# Reshaping a nanobody against aspartate 1-decarboxylase

The starting design is a 126-residue nanobody that sits against strands and loops of aspartate 1-decarboxylase from an unclassified Candidatus Omnitrophota organism. Every structure and outcome here is computed, not measured.

Target sequence: MLRMMCKSKIQKARITKTKLYYEGSIGVDKKILEASNIYPNEIVQVLNLNNGSRLETYVIEEEENSGEIALYGPAARMGQVGDVIIIISRAMVEAKEVQNLKTKVVYVDDNNKIITK

Starting nanobody: QVQLVESGGGLVQAGGSLRLSCAASGLTDDIAAMAWFRRAPGKEREFVAAIGMRGGNTYYADSVKGRFTISRDHAKNTVSLQMNSLRPEDTAVYYCAAKDTGRGSYMYDESKYEYWGQGTRVTVSA

Here is the predicted structure of the unmutated complex.
């Protein structure tokens, strides 16, 4: 039996750009993607603390160490620059491996730089 | 609305140096990367160098690595290309370009750049 589990999440990142007329996706600083074990084209959930919206879209990478978090295409209607979001990545896990899953949580500061806690 | 203005082109002898500059004006807050492309006589426009405006990462064509240096000036949205050890095959019109996205895999791709300058001519004599 497979269970859908939270594999990783990016906690409280800030939207830095929206661009409505572009390929629909969420752009994320490559350093943050690496730290959270999220790959380009992976489908993630985006949860907006400021307006309560929730969306699913695929990830594209943004420049390493840029702090860029961008909503492109239809996703641009679901938030604005300065909004605080949570990004959740999921995995299908065999039931007997569920207790071995350790969710990776990545925290960032107000400039979307990774915080070592 | 975004306008790019190149300067610094000219005539130089082989082995010499030139410094190109590109200034962006208008609604520039969204520019994530700036680049130089060049078109030699009778050839297609080709990538030379790019820099991420927020992260500062640099990217170079193999033909210019070690000879050319792209840098961002302290002035926001201005870039320079220092060209050393110039060769006759570097003769071209050099174009400044900019794009709104900082994706590294798109730095080399001419079709991803949204804003273009008029170009500045560089001639390297033997």
């Amino acid at each position: 039996m497979l269970r859908m589990m939270c594999k990783s999440k990016i906690q409280k990142a800030r939207i830095t750009k929206t661009k409505l007329y572009y390929e629909g996706s969420i752009g994320v600083d490559k350093k943050i993607l690496e730290a959270s074990n999220i790959y380009p084209n992976e489908i993630v959930q985006v949860l907006n603390l400021n307006n309560g919206s929730r969306l699913e879209t695929y990830v594209i990478e943004e420049e390493e160490n840029s702090g860029e978090i961008a909503l492109y295409g239809p996703a641009a209607r679901m938030g604005q620059v300065g909004d605080v979001i949570i990004i959740i990545s999921r995995a299908m896990v065999e039931a007997k491996e569920v207790q071995n899953l350790k969710t990776k949580v990545v925290y960032v500061d107000d400039n979307n730089k990774i915080i070592t806690k | 609305q975004v306008q790019l203005v190149e300067s610094g082109g000219g005539l130089v002898q082989a082995g010499g140096s030139l410094r190109l500059s590109c200034a962006a004006s208008g609604l520039t807050d969204d520019i994530a990367a700036m680049a130089w492309f060049r078109r030699a006589p009778g050839k297609e426009r080709e990538f030379v160098a790019a820099i991420g405006m927020r992260g500062g990462n640099t990217y170079y064509a193999d033909s210019v690595k070690g000879r050319f240096t792209i840098s961002r000036d302290h002035a926001k949205n201005t870039v320079s290309l220092q060209m050393n050890s110039l060769r006759p095959e570097d003769t071209a019109v050099y174009y400044c370009a900019a794009k709104d996205t900082g994706r590294g895999s798109y730095m080399y791709d001419e079709s991803k750049y949204e804003y273009w300058g008029q170009g500045t001519r560089v001639t390297v004599s033997a």

Numbering runs sequentially along each chain, with no antibody scheme. In the binder's CDR2 loop, the backbones of G55, G56 and N57 hydrogen-bond to target E63, while R54 forms a salt bridge with target E68. In CDR3, D100 pairs with target K19, T101 rests on target Y72, and the G102 backbone bonds to target E62 and E63.

Each step applies swaps to the best design so far, called the reference. Residues belong to the binder unless marked as the target's.

## Step 1: R54E, G55I and G102N

Problem: If R54E, G55I and G102N were the only changes, would binding stay the same?

Solution: No, it is predicted to fall sharply. No reliable pose emerges. Reversing the charge beside target E68 or enlarging the glycines at target E63 could each be responsible.

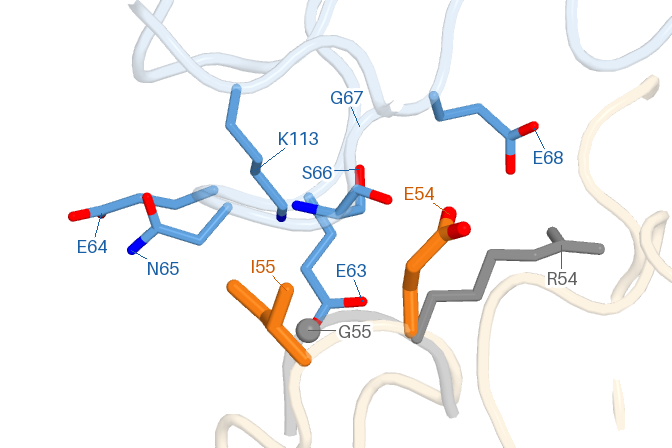
R54E and G55I laid onto the earlier pose near target E63 and E68, with old side chains gray, new ones orange and target residues blue. Throughout, dashed lines are the polar contacts of just the one model drawn; some don't hold up in repeat predictions, and the text doesn't count them.

## Step 2: G55A and G102V

Problem: Suppose the reference acquires G55A and G102V. Which way does binding move?

Solution: Far downward, most likely. Even with R54 intact, the binder cannot be placed confidently. Both glycines bond through their backbones, an arrangement that side chains may obstruct.

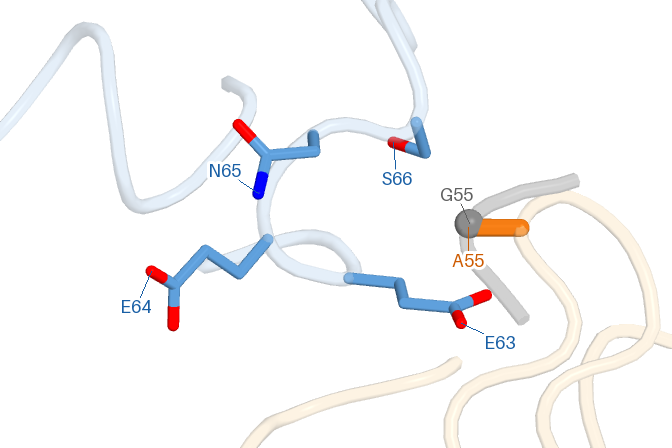
G55A beside target E63, E64, N65 and S66.

## Step 3: R54Y

Problem: A colleague thinks R54Y weakens binding. Is that so?

Solution: Yes, greatly, according to the prediction. Arginine lies against target S66 and pairs with target E68, whereas tyrosine yields no trustworthy pose. A rigid, neutral ring probably suits this acidic spot poorly.

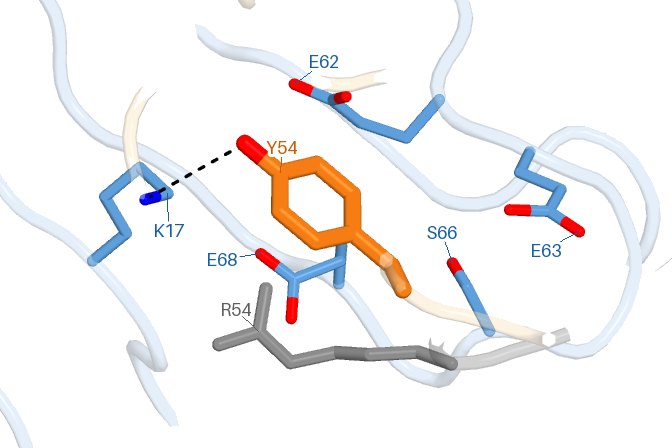
R54Y near target K17, S66 and E68.

## Step 4: D100E

Problem: With D100E as the only difference, would binding hold steady?

Solution: No, it is predicted to rise, and this becomes the reference. The longer acid trades a salt bridge with target K19 and a backbone bond to target K17 for a hydrogen bond to target Y22. Meanwhile, D29 gains a salt bridge with target K17, so the benefit may extend beyond the swapped residue.

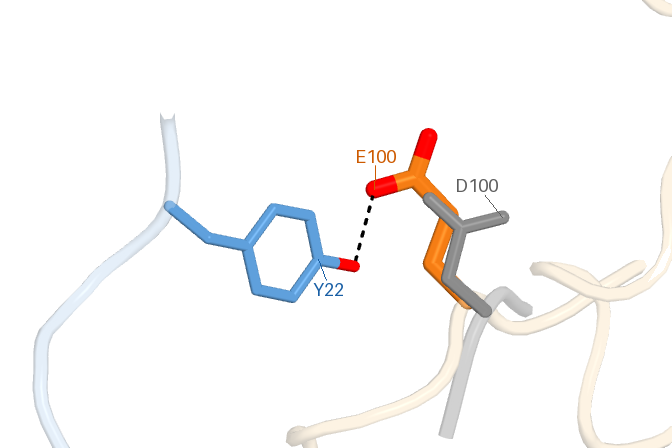
D100E beside target Y22, with the old binder laid onto the new pose.

## Step 5: T101L

Problem: If the reference picks up T101L, where does binding go?

Solution: Probably nowhere, so the reference stands. Leucine keeps the packing against target K17 and Y72 and reaches target E68, but loses threonine's hydrogen bond to target Y72. D29 also loses its backbone bond to target K17. Added packing may offset the lost bonds.

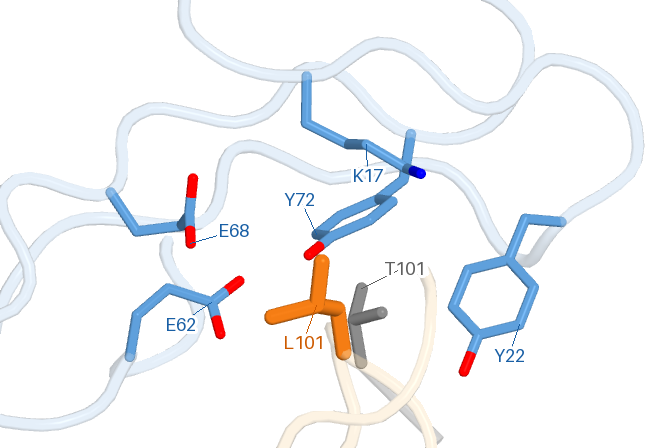
T101L among target K17, Y22, E68 and Y72.

## Step 6: S105A, M107Y and E114D

Problem: Does a variant with S105A, M107Y and E114D bind more poorly, as my colleague suspects?

Solution: No, predicted binding is comparable, and the reference stays. A105 lacks serine's hydroxyl but bonds to target E61 through its backbone. Y107 only grazes target E63, and neither acid at 114 makes lasting contact, which may explain the flat result.

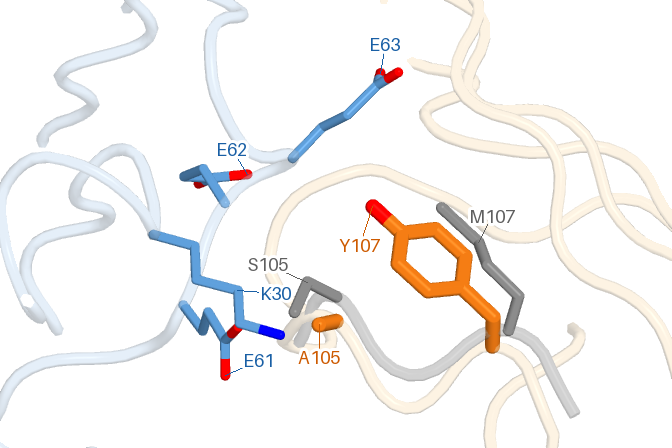
S105A and M107Y near target K30, E61 and E63.

## Step 7: R54P and G55A

Problem: Would binding be unchanged by R54P and G55A?

Solution: No, a large drop is predicted. A55 keeps the backbone bond to target E63, but proline loses arginine's backbone bond to that residue and its salt bridge with target E68. Proline's lack of both charge and a backbone NH may matter, though the swaps are not separated.

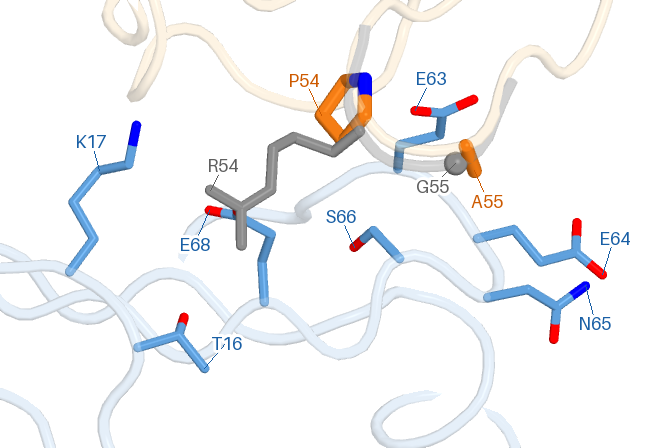
R54P and G55A near target E63, S66 and E68.

## Step 8: G102M

Problem: In which direction would G102M move binding?

Solution: Steeply downward, most likely. The reference's G102 backbone bonds to target Y72, and methionine leaves no dependable pose. This position probably needs glycine's small size or flexibility.

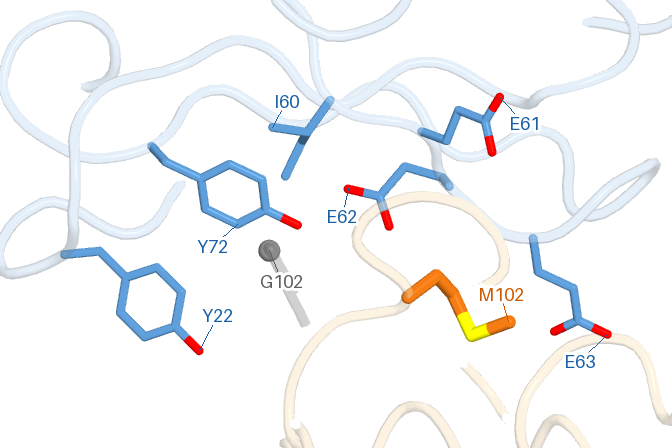
G102M laid onto the earlier pose near target Y22, E62, E63 and Y72.

## Step 9: G55N

Problem: My colleague expects G55N to bind less well than the reference. Do you agree?

Solution: Yes, predicted binding is far weaker. Asparagine bonds to target E63 and the backbone of target E64, and Y59 also engages target E63. However, G56 and N57 lose their bonds to that glutamate, suggesting that the new contacts poorly replace the original cradle.

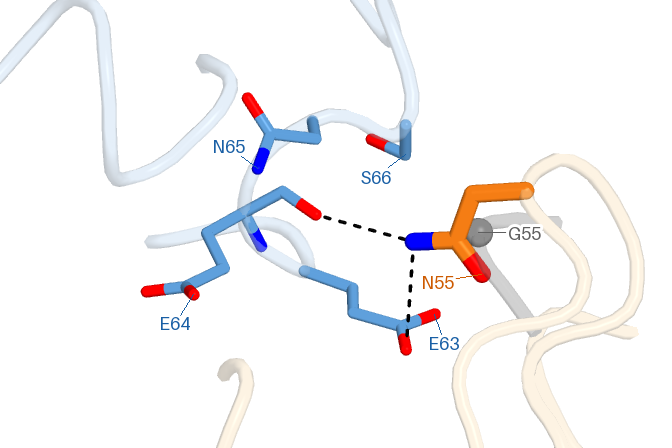
G55N beside target E63, E64, N65 and S66.

## Step 10: Y59L and S105N

Problem: If only Y59L and S105N changed, would binding remain the same?

Solution: No, it is predicted to decrease. Leucine gives up tyrosine's faint contact with target E63, while N105 extends its packing from target E61 to E62. The cost may lie elsewhere: D29 loses its salt bridge with target K17, and T101 its backbone bond to target Y22.

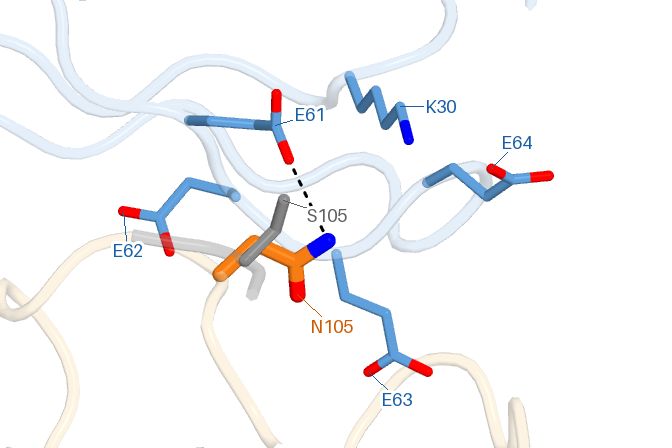
S105N near target K30, E61 and E62.

## Step 11: R54G, N57Q and T101V

Problem: Imagine adding R54G, N57Q and T101V. How does binding respond?

Solution: It most likely plunges. No convincing pose remains. The swaps alter side chains that bond to target E68, E63 and Y72, respectively, so none can be blamed alone.

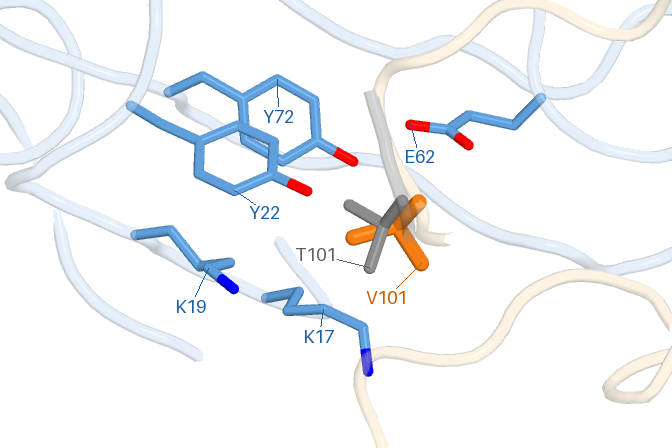
T101V near target K17, K19, Y22 and Y72.

## Step 12: G55N and T101I

Problem: Is my colleague correct that G55N with T101I weakens binding?

Solution: Yes, by a wide predicted margin. Isoleucine adds packing against target K19 but loses the hydrogen bond to target Y72. As with G55N alone, G56 and N57 lose their bonds to target E63, making that swap the likelier cause.

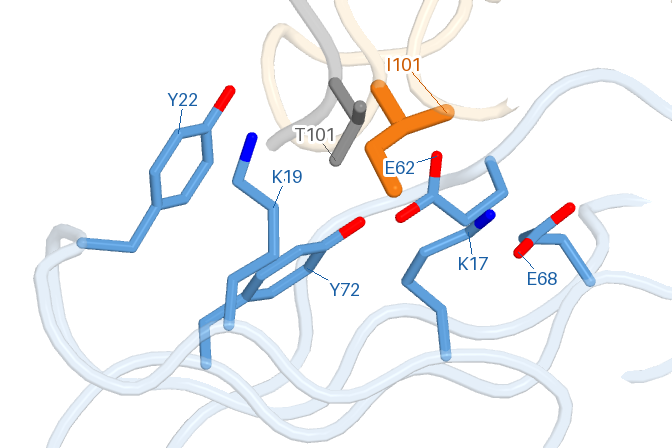
T101I among target K17, K19, Y22 and Y72.

## Step 13: R54K, G104I and Y106D

Problem: Would R54K, G104I and Y106D leave binding where it is?

Solution: No, it is predicted to increase, giving a new reference. K54 lies against target S66 and E68 without arginine's salt bridge. Where G104 hardly reached the surface, I104 nestles against target K30, E61, E62 and E63 and bonds backbone to backbone with target E61. D106 hydrogen-bonds to target Y22, whereas Y106 had no stable partner.

The pose also shifts: E100 pairs with target K19, and D29 releases target K17. Better CDR3 packing is a plausible explanation, but no swap is isolated.

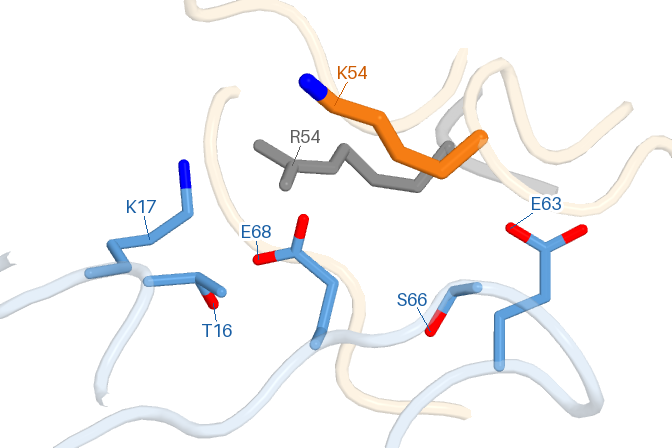
R54K near target K17, S66 and E68.

## Step 14: K54R and N57R

Problem: If this reference acquires K54R and N57R, which way does binding go?

Solution: Downward, most likely. The arginines form salt bridges with target E68 and E64, respectively. Yet N57's side-chain bonds to target E63 and the backbone of target E64 vanish, and these may be worth more than the added charge pairs.

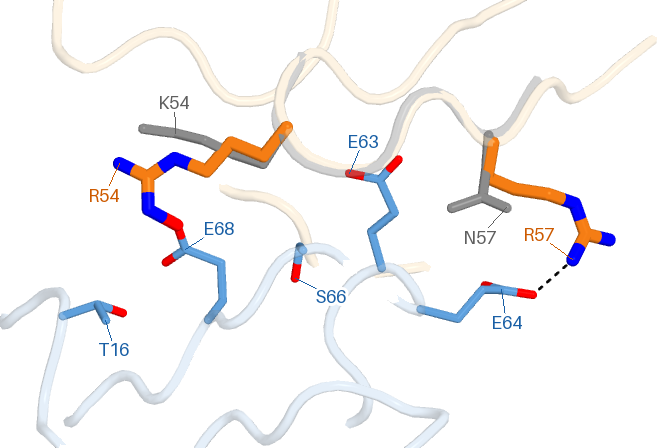
K54R and N57R near target E63, E64 and E68.

## Step 15: G52A and Y59R

Problem: My colleague thinks G52A and Y59R reduce binding. Do they?

Solution: Yes, the computed loss is large. Both positions previously just brushed target E63. Now alanine presses against it and arginine forms a salt bridge with it, while G55, G56 and N57 lose their backbone bonds to it. The glutamate may be pushed or drawn out of its cradle.

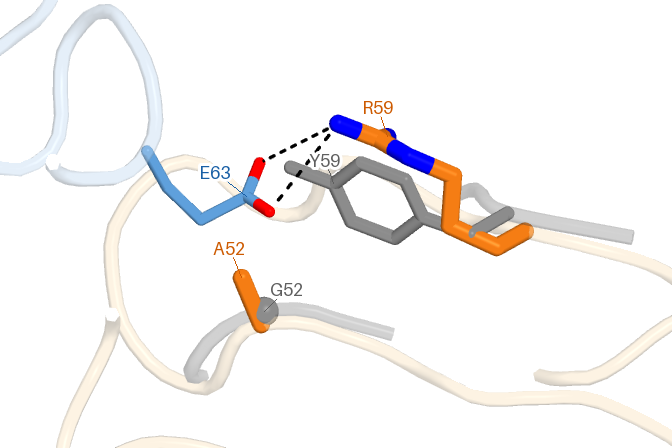
G52A and Y59R around target E63.

## Step 16: G55Q

Problem: With G55Q alone, would binding stay level?

Solution: No, it is predicted to fall steeply. Glutamine retains the backbone bond to target E63 and adds contacts with target N65 and S66, while K54 gains a salt bridge with target E68. These contacts do not explain the loss. The loop may need a backbone shape that glycine adopts most easily.

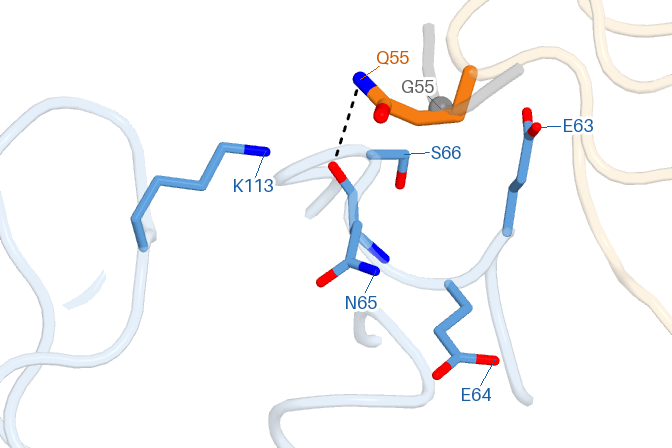
G55Q near target E63, N65 and S66.

## Step 17: A32R and E100D

Problem: Suppose the reference takes on A32R and E100D. Where does binding move?

Solution: Upward, most likely, and both swaps are kept. Alanine scarcely met target E63, but arginine bonds to the backbone of target T16 and pairs with target E68, despite lying against the like-charged target K17. D100 preserves glutamate's bonds to target K17 and K19 and adds packing on the latter. Either swap could contribute.

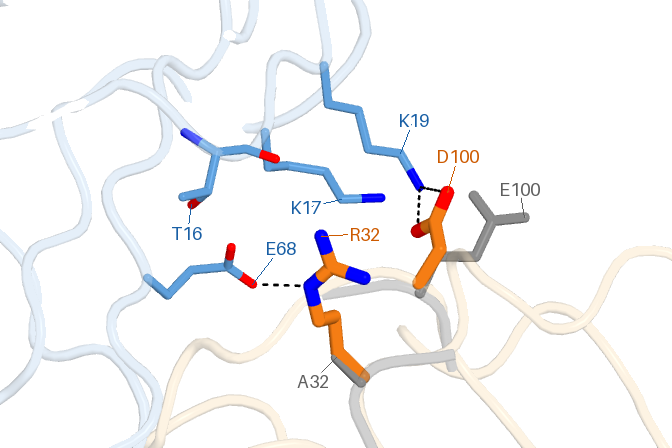
A32R and E100D near target T16, K17, K19 and E68.

## The resulting design

The step 17 variant ranks best overall, with a confidently modelled interface and predicted binding far better than the start. It carries A32R, R54K, G104I and Y106D, with position 100 back at its original aspartate.

Final nanobody: QVQLVESGGGLVQAGGSLRLSCAASGLTDDIRAMAWFRRAPGKEREFVAAIGMKGGNTYYADSVKGRFTISRDHAKNTVSLQMNSLRPEDTAVYYCAAKDTGRISDMYDESKYEYWGQGTRVTVSA

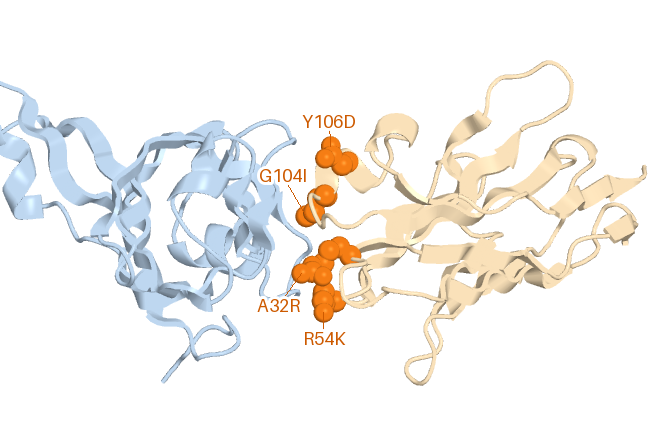
The final complex, with the target pale blue, the binder pale orange and side chains that differ from the start as orange spheres.

## What this target wants

The predictions favor holding target E63 with the backbones of G55, G56 and N57, helped by the asparagine side chain and by G102. Near target E68 they favor long, positive side chains: lysine or arginine at 54 and, in the best design, arginine at 32.

In CDR3, the favored combination has an acid at 100 facing target K19, threonine at 101 against target Y22 and Y72, isoleucine at 104 over target E61 to E63, and aspartate at 106 bonding to target Y22. The evidence for 32, 104 and 106 comes only from grouped swaps. R103, never varied, also carries the interface, lying against target Y22, I60 and Y72.

The predictions argue against replacing G55 or G102, and against neutral or acidic residues at 54. They also disfavor adding salt bridges or packing at the expense of the hydrogen bonds around target E63.